Side-chain changes in an antibody Fv against a putative pre-16S rRNA nuclease

The target was the putative pre-16S rRNA nuclease from Spiroplasma: MAKYYLAVDVGSKTLGLATSQGLIATGYGVYRFPENDFLQAAQYLAGLITTEQFSDIIVGYPKNMNNTIGPRALMVSDFVNLLKQLLDPTITIHLVDERLTTHQAHQIMLEANLSRQKRKQKKDSLAAQLILETYLHQK

The starting Fv, numbered sequentially along each chain, was: VH: QVQLVQSGAEVKKPGASVKVSCKAFGYNFRKLRVHWVRQAPGQGLEWVGWISLGRDATNYAQKFQGRVTMTRDTSISTAYMELSRLRSDDTAVYYCARLDNFPLHFDIWGQGTMVTVSS VL: DIQMTQSPSSVSASVGDRVTIACRASESVLKVLNWYQQRPGKAPQLLIYAASSLESGVPSRFSGSGSGTDFTLTINSLQPEDFATYYCQQYLRGRSTFGGGTKLEIK

Computed backbone of the complex, before any changes:
């Protein structure tokens, strides 16, 4: 069956999104929600997944740099649990270590000579794109 | 605007099969997930299952597993539900309904198709 | 599958009355709980989604509340058109179940 991928960078008030049909990852946008309202974020994402018919969901999982589980990783785990409760079981969720992807995104934007404000705005979407590229490279 | 129009009433004998159609009018047929819900006379609503019109995927309630088949023809924007080995307790109105994307609920319903199973 | 229990199964009431209908899930459905109205001979129509959000065009006399396992639908000041059957519905993990229904009849 054809695969359709959605990568998600989960923040406290944003979901950064990127998509791919298997080869190239493309930024898809950012969904903004009330801070820490992860039920609303998960409901939005479940609706998007269902209507756009994504088959595989790639979620960035930010362990601390010393490979321990920090508050952000726990937040992402809780979000994934909510999302699993909303999605039918034919949809597969994958976790990708995102410890280095934010650094890569920042470096890319510096090389592109973007302003600080534009770098912040593009950081969330680019992070999701790098998460998805990381997943696609490993498989 | 999305509208779901179903095929007409059917009378069947026990042991036969019935195939009900549900034609969608409006945008995004390939993005629809069509649910089937039935209601026996004087009874409540009973979920039968769904078919994803863009992916070749289905999910059936356990009660109907092995007897129900849901299919689609995207060229004419139509979903089908076929129920085999009919029994008298399959007599019901069969509805198709669209799943809306946020939050997940049935916002558009077909008019219903009466299926009567009698010997 | 998640079992949905509605109570009462029927209610007799008068125009102007306040009616409350309960729905209980066998396990948490978060706020993924919807309410439908079905008039005789018609397809069901959505009233409330996400436990408490009114669908467009639904009168404000309808309200929903609850989360987790316990939910209520309240109709303030019944109108003649409100005499119908009401169903709750959950939709988790790609599967749906309905409550048994509550028939609201004119006294």
């Amino acid at each position: 069956m054809a695969k359709y991928y959605l990568a998600v960078d989960v923040g406290s008030k944003t979901l950064g999104l990127a998509t791919s049909q298997g080869l190239i990852a493309t930024g898809y946008g950012v969904y903004r929600f009330p801070e820490n309202d992860f039920l609303q974020a998960a409901q939005y994402l479940a609706g998007l997944i269902t209507t756009e018919q994504f088959s595989d969901i790639i979620v960035g999982y930010p362990k601390n740099m010393n490979n321990t589980i920090g508050p952000r990783a726990l937040m992402v785990s809780d979000f994934v649990n909510l999302l699993k409760q909303l999605l039918d079981p034919t949809i597969t969720i994958h976790l990708v270590d995102e410890r280095l992807t934010t650094h890569q995104a920042h470096q890319i934007m510096l090389e592109a000579n973007l302003s600080r404000q534009k770098r912040k705005q593009k950081k969330d979407s680019l992070a999701a794109q790098l998460i998805l590229e990381t997943y696609l490279h490993q498989k | 605007q999305v509208q779901l129009v179903q095929s007409g009433a059917e009378v069947k004998k026990p042991g036969a099969s019935v195939k009900v159609s549900c034609k969608a009018f409006g945008y995004n047929f390939r993005k629809l997930r069509v649910h089937w819900v039935r209601q026996a006379p004087g009874q409540g609503l009973e979920w039968v299952g769904w078919i994803s019109l863009g992916r070749d995927a289905t999910n059936y309630a356990q009660k109907f597993q092995g007897r129900v088949t849901m299919t689609r023809d995207t060229s004419i924007s139509t979903a089908y539900m076929e129920l085999s080995r009919l029994r008298s307790d399959d007599t019901a109105v069969y509805y198709c309904a669209r799943l809306d994307n946020f939050p997940l609920h049935f916002d558009i319903w077909g008019q219903g198709t009466m299926v009567t199973v009698s010997s | 599958d998640i079992q949905m229990t509605q109570s009462p199964s029927s209610v007799s009431a008068s125009v102007g009355d306040r009616v409350t209908i309960a729905c209980r899930a066998s396990e948490s459905v978060l706020k993924v709980l919807n309410w439908y109205q079905q008039r005789p001979g018609k397809a069901p129509q959505l009233l409330i989604y996400a436990a408490s959000s009114l669908e467009s065009g639904v009168p404000s006399r309808f309200s929903g509340s609850g989360s987790g396992t316990d939910f209520t639908l309240t109709i303030n000041s019944l109108q003649p058109e409100d005499f119908a059957t009401y169903y709750c519905q959950q939709y988790l993990r790609g599967r749906s179940t309905f409550g048994g229904g509550t028939k609201l009849e004119i006294k």

All structures here were predicted, and every judgment of binding was computed from them rather than measured.

The first variant carried light-chain V32I, in CDR-L1. The starting design had no reliable docking arrangement, so Val32 had no contacts to assign. The change came out as an upgrade to predicted binding and became the current lead. Ile32 lay against Gln85 and Leu86 on a target helix, suggesting that one extra carbon gave it the reach to help seat the loop.

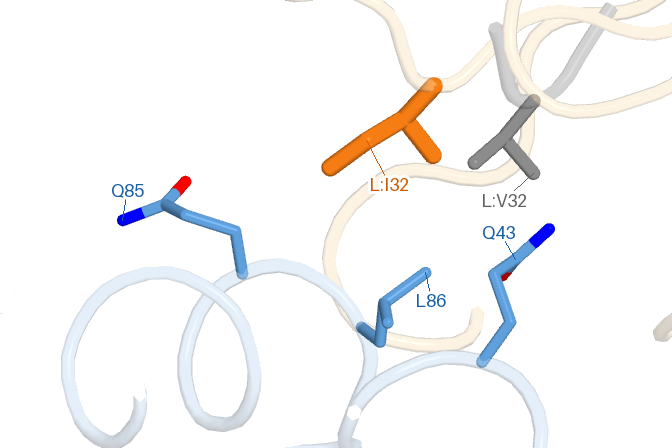
Light-chain V32I is shown with the old side chain in gray, the new one in orange and target Gln43, Gln85 and Leu86 in blue. Here and below, any dashes link polar atoms that lie close in one sampled model; the text counts only contacts that most of the models share.

Heavy-chain G54F replaced a CDR-H2 glycine whose backbone hydrogen-bonded to target Gln53. With it in place, the Fv was predicted to bind far worse, and the lead was unchanged. The variant had no dependable pose. The ring may have been too bulky here, or the loop may have needed glycine's backbone freedom.

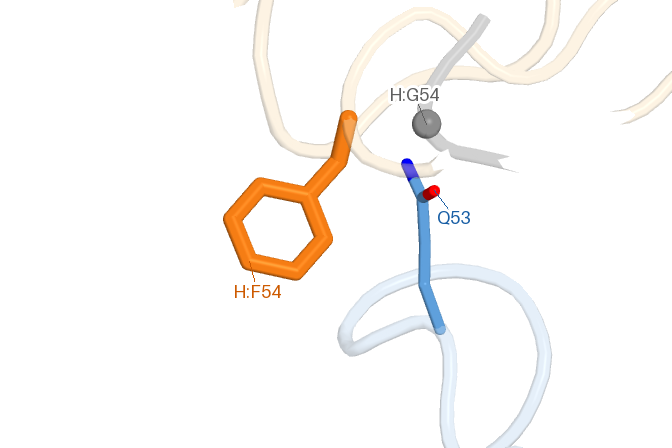
Heavy-chain G54F is shown with target Gln53.

Next came heavy-chain L99I + light-chain I32D. Leu99, in CDR-H3, had no consistent partner on the target, whereas Ile32 touched target Gln85 and Leu86. Predicted binding after this pair fell sharply, and the complex lost its definition. Putting a carboxylate against a leucine is a plausible cause, although neither change was tested alone.

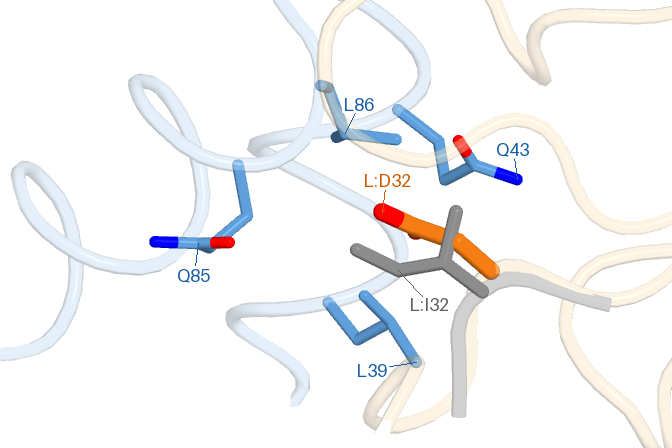
Light-chain I32D, laid onto the earlier design's pose, is shown with target Leu39, Gln43, Gln85 and Leu86.

Light-chain Y91H altered a CDR-L3 tyrosine that hydrogen-bonded to target Gln43 and rested against both Gln43 and Leu86. The change greatly weakened modelled binding, leaving no well-defined pose. The shorter, more polar histidine probably could not replace the contacts that tyrosine made in this lead.

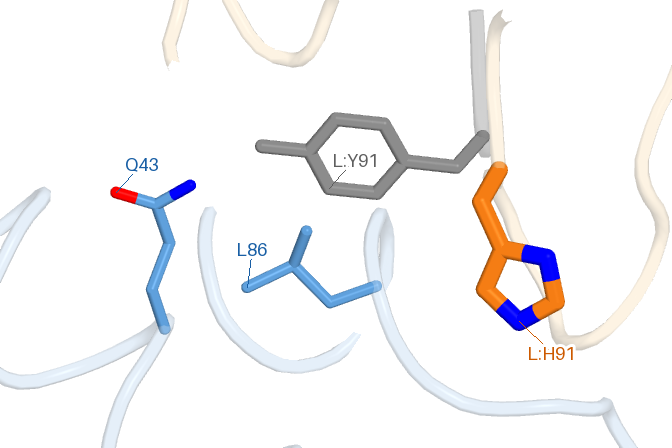
Light-chain Y91H is shown with target Gln43 and Leu86.

Heavy-chain L99Y + light-chain R93F put an aromatic ring into each CDR3. Leu99 had no regular target contact, but Arg93 lay against target Gln85 and hydrogen-bonded to it, both backbone to backbone and through its side chain. The pair amounted to a large downgrade in predicted binding, with no settled docking. Losing arginine's polar side chain may have contributed, but its share cannot be separated from that of the added heavy-chain bulk.

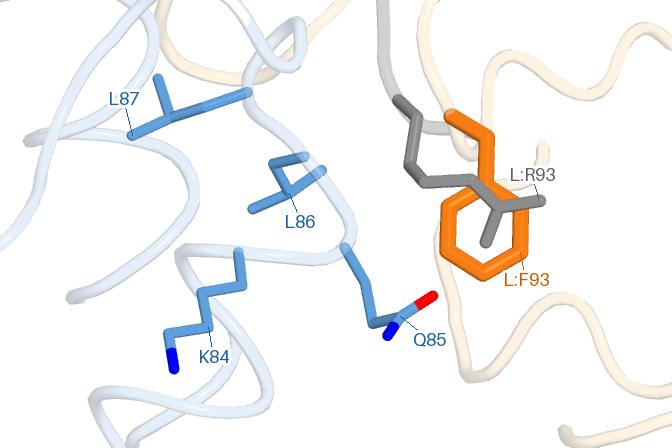
Light-chain R93F, laid onto the earlier design's pose, is shown with target Lys84, Gln85, Leu86 and Leu87.

Light-chain R93W changed only that arginine, the partner of target Gln85. With tryptophan there, the Fv was expected to bind far worse, and it could not be placed reliably. This lead may have depended on the side-chain hydrogen bond, or the indole may have been too large.

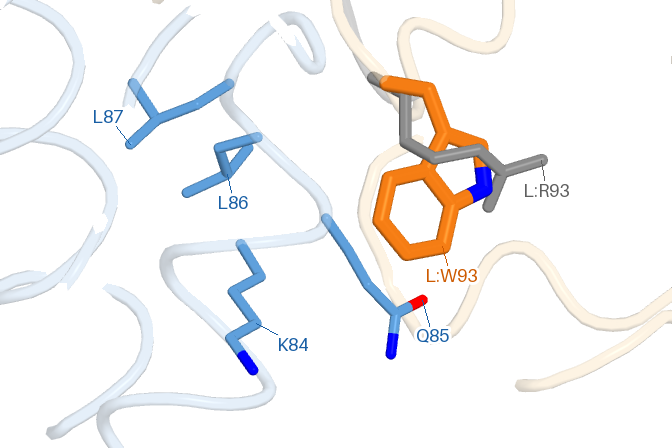
Light-chain R93W is shown with target Lys84, Gln85, Leu86 and Leu87.

Light-chain Y91L returned to the tyrosine touching target Gln43 and Leu86. Computed binding after this change was much reduced, and no convincing complex emerged. Since neither leucine nor histidine served, this lead seemingly needed tyrosine's combination of reach, ring surface and hydroxyl group.

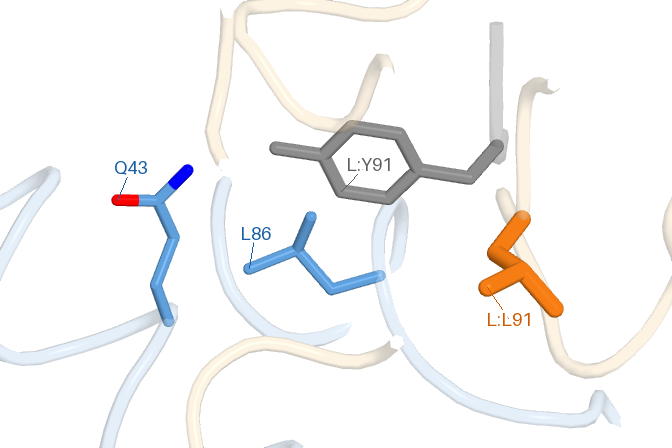
Light-chain Y91L is shown with target Gln43 and Leu86.

Heavy-chain R55L removed a CDR-H2 arginine that touched target Met1 and hydrogen-bonded to the backbone of target Thr90. The change severely weakened predicted binding and left the pose uncertain. A leucine side chain cannot donate a hydrogen bond, which likely mattered beside these polar target loops.

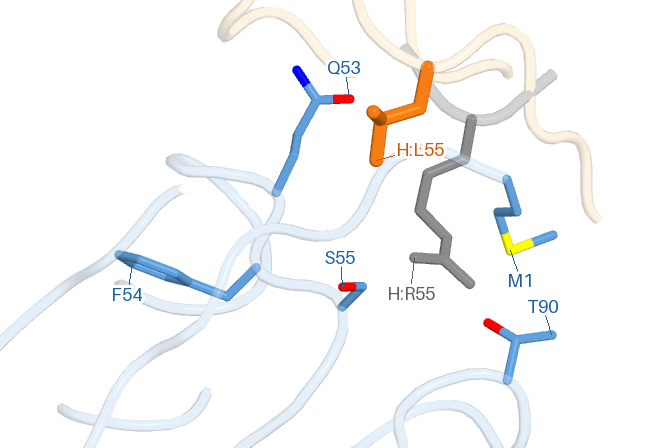
Heavy-chain R55L is shown with target Met1, Gln53, Phe54, Ser55 and Thr90.

Light-chain A50L enlarged a CDR-L2 alanine that sat against target Leu39. This was a downgrade to modelled binding, so the current lead still carried only light-chain V32I. There was no trustworthy pose to inspect, but alanine may already have filled the space beside that helix.

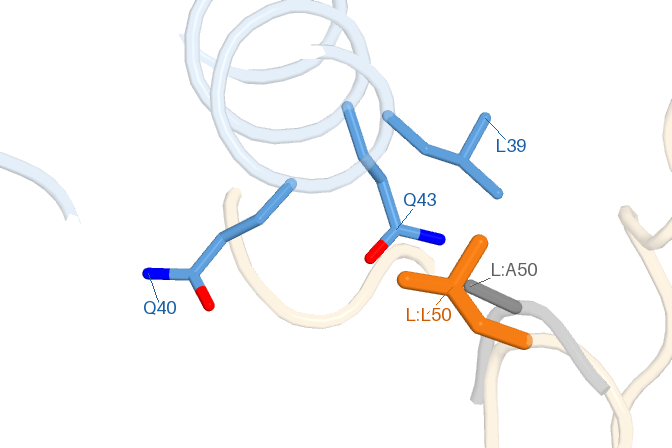
Light-chain A50L is shown with target Leu39, Gln40 and Gln43.

Heavy-chain P103T replaced a CDR-H3 proline that made no persistent contact with the target. With threonine in place, the Fv was predicted to bind far better, and this variant became the current lead. Thr103 itself only grazed target Gln43, but its neighbors engaged differently. Heavy-chain Asn101 now leaned on target Thr50 and exchanged packing against Thr51 for a hydrogen bond. Heavy-chain Phe102 likewise traded packing against target Gln43 for a hydrogen bond from its own backbone, while heavy-chain Arg55 let go of target Met1. Removing proline's constraint probably allowed CDR-H3 to fit the helix better.

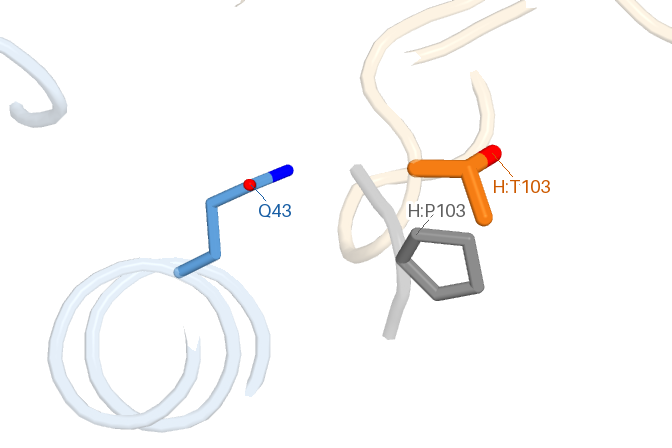
Heavy-chain P103T is shown with target Gln43.

Heavy-chain G54H + light-chain G94N gave side chains to two glycines. Gly54 by now only brushed target Gln53, and Gly94, in CDR-L3, skimmed target Leu87 and Asp88. Predicted binding after the pair was reduced, and neither change was kept. His54 packed against Gln53, Asn94 met Asp88, and heavy-chain Arg55 regained target Met1, but light-chain Arg93 lost a hydrogen bond to target Gln85. That loss, or strain at either former glycine, may have outweighed the added packing.

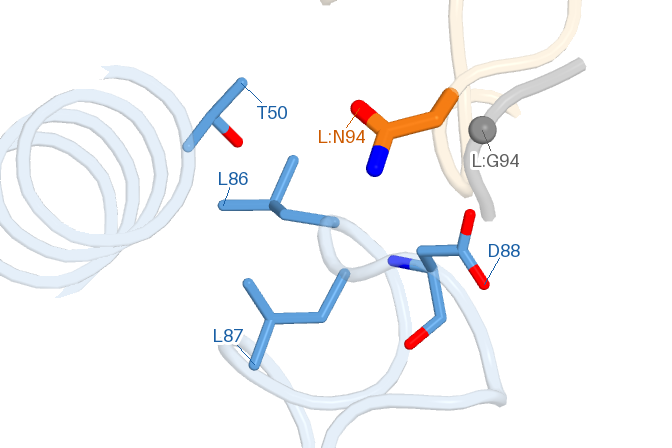
Light-chain G94N is shown with target Thr50, Leu86, Leu87 and Asp88.

Light-chain E55Q neutralized a CDR-L2 glutamate that had no stable contact with the target. It left computed binding about as it was and was not carried forward. Gln55 also stayed clear of the target, although heavy-chain Arg55 picked up target Met1. The charge was presumably too far from the interface to matter.

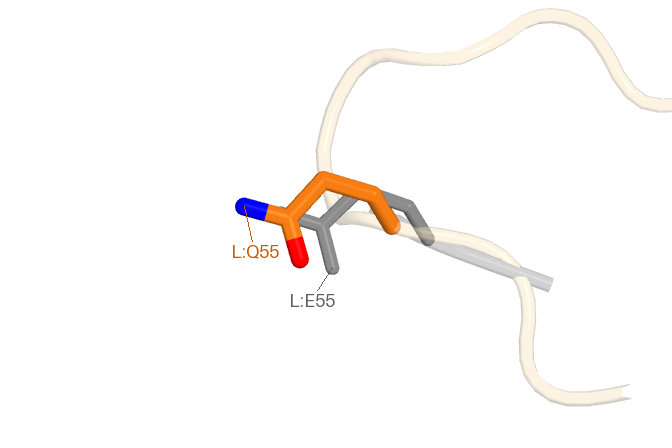
Light-chain E55Q is shown, with no target residue near enough to be drawn.

Heavy-chain N101G removed the CDR-H3 side chain that lay on target Gly47 and Thr50 and hydrogen-bonded to Thr51. It proved a downgrade to predicted binding. Gly101 scarcely reached those residues, heavy-chain Phe102 lost its backbone bond to target Gln43, and light-chain Leu30 came off target Leu82. New contacts formed from heavy-chain Ser52 to target Gln53, heavy-chain Arg55 to target Ser55, and light-chain Leu92 to target Gln85, but apparently did not compensate. Asn101 thus seemed to hold the loop in position as well as contact the helix.

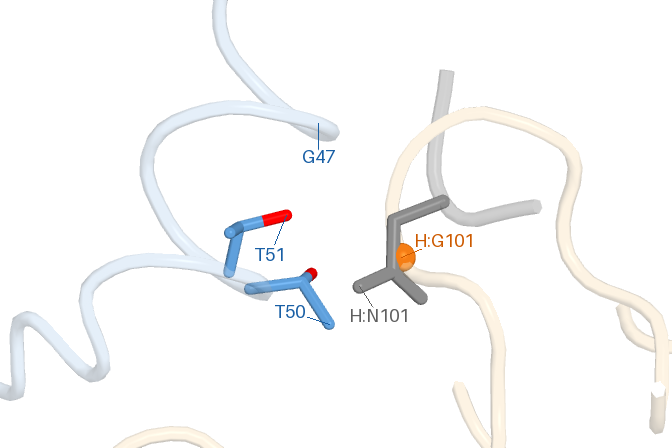
Heavy-chain N101G is shown with target Gly47, Thr50 and Thr51.

Light-chain L92M changed a CDR-L3 leucine in glancing contact with target Gln85 and Leu86. With methionine there, the Fv was expected to bind about the same, and the lead stood. Met92 settled against Gln85 and heavy-chain Arg55 touched target Met1, but this extra packing appeared to be worth little.

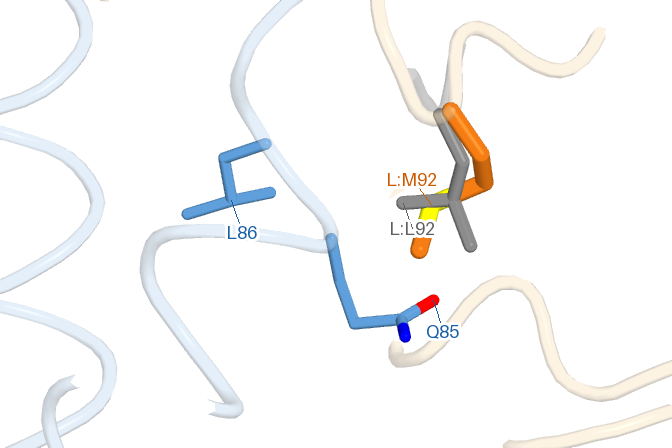
Light-chain L92M is shown with target Gln85 and Leu86.

Heavy-chain N101F put a ring in place of the asparagine contacting target Gly47, Thr50 and Thr51. Modelled binding after the change dropped steeply. Phe101 covered both threonines, but the hydrogen bond to Thr51 and the contact with Gly47 were gone. Together with the milder loss for glycine, this suggested that the site suits a compact polar group and tolerates excess bulk less well than a gap.

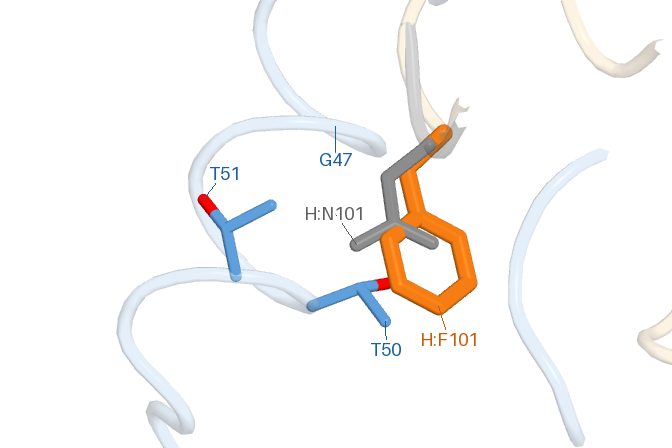
Heavy-chain N101F is shown with target Gly47, Thr50 and Thr51.

Light-chain Y91H + R93Y changed two CDR-L3 positions together. In the current lead Tyr91 no longer had a consistent target contact, while Arg93 retained its packing and hydrogen bonds with target Gln85. The pair strengthened predicted binding and was carried forward. His91 also stayed off the target. Tyr93 gave up the side-chain hydrogen bond but kept the backbone one, and spread across target Lys84 and Gln85. Light-chain Leu30 and Leu92 also closed on Gln85, and the backbone of heavy-chain Arg55 bonded to target Gln53, although light-chain Ile32 lost target Leu86.

The broader packing may explain the gain, but neither change can be credited alone. Y91H and other aromatics at position 93 had fared very poorly before heavy-chain P103T was present. Possibly the altered CDR-H3 now secured target Gln43 and left CDR-L3 freer to change, or these two particular side chains suited each other.

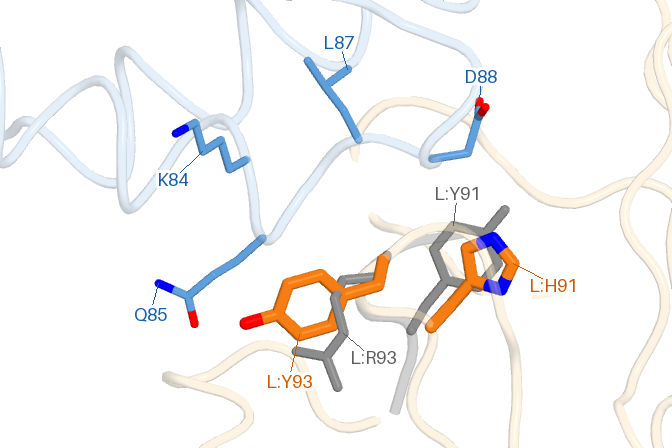
Light-chain Y91H + R93Y is shown with target Lys84, Gln85, Leu87 and Asp88.

Heavy-chain R55Q replaced the arginine that now lay against target Gln53, bonded to it through its own backbone, and hydrogen-bonded to target Thr90. The change was neutral for predicted binding and was not kept. Gln55 lost Thr90 but still rested on Gln53 and hydrogen-bonded to that residue's backbone. Hydrogen bonding may therefore matter more here than charge, although leucine was tried only in an earlier lead.

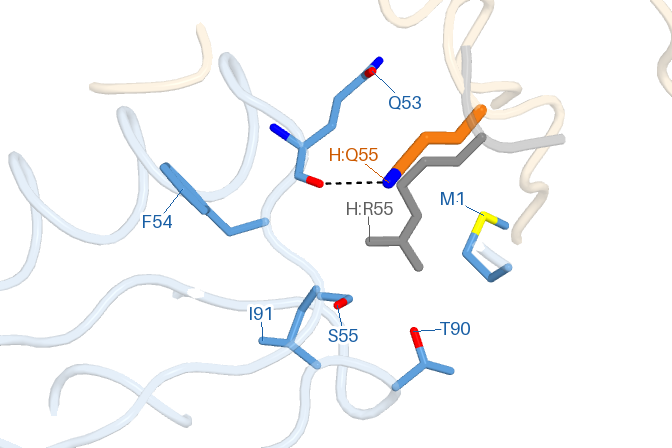
Heavy-chain R55Q is shown with target Met1, Gln53, Phe54, Ser55, Thr90 and Ile91.

The best design overall combined heavy-chain P103T with light-chain V32I + Y91H + R93Y. It had a confidently modelled interface and was predicted to bind far better than the start.

Its sequence was: VH: QVQLVQSGAEVKKPGASVKVSCKAFGYNFRKLRVHWVRQAPGQGLEWVGWISLGRDATNYAQKFQGRVTMTRDTSISTAYMELSRLRSDDTAVYYCARLDNFTLHFDIWGQGTMVTVSS VL: DIQMTQSPSSVSASVGDRVTIACRASESVLKILNWYQQRPGKAPQLLIYAASSLESGVPSRFSGSGSGTDFTLTINSLQPEDFATYYCQQHLYGRSTFGGGTKLEIK

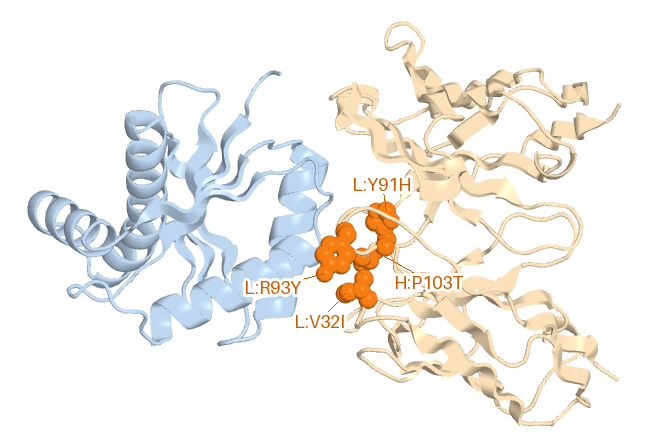
The whole final complex is shown with the target in pale blue, the Fv in pale orange and the side chains that differ from the start as orange spheres.

Taken together, the predictions favored a binder that covered two target helices and the loops following them. On the helix running through target Gln43 to Glu52, they favored a compact hydrogen-bonding residue at heavy-chain 101, with asparagine preferred over glycine or phenylalanine. Beside it, heavy-chain Phe102 lay on target Tyr44, Gly47 and Leu48, and its backbone bonded to Gln43 once threonine had replaced proline at heavy-chain 103. Light-chain Ile32, preferred over valine, ended up against Gln43 too. On the other helix, the predictions favored nonpolar and aromatic surface around target Leu82, Lys84 and Gln85, supplied by light-chain Leu30, Leu92 and Tyr93, with a backbone hydrogen bond to Gln85.

Around the loops, the favored contacts were mostly polar. Heavy-chain 55 accepted arginine or glutamine beside target Gln53. Heavy-chain Lys31 and Arg33 formed salt bridges with target Glu52 and Asp88 respectively, heavy-chain Trp50 rested on Asp88, and the backbone of heavy-chain Arg30 bonded to Gln53, although these positions were never varied.

The predictions argued against bulk at heavy-chain 54 and 101 and light-chain 50, and against leucine at heavy-chain 55. Aspartate at light-chain 32 was also suspect, though tried only in a pair. Light-chain 91 and 93 depended on context: replacements were strongly disfavored in the early lead, whereas histidine and tyrosine were favored together with heavy-chain Thr103 in place.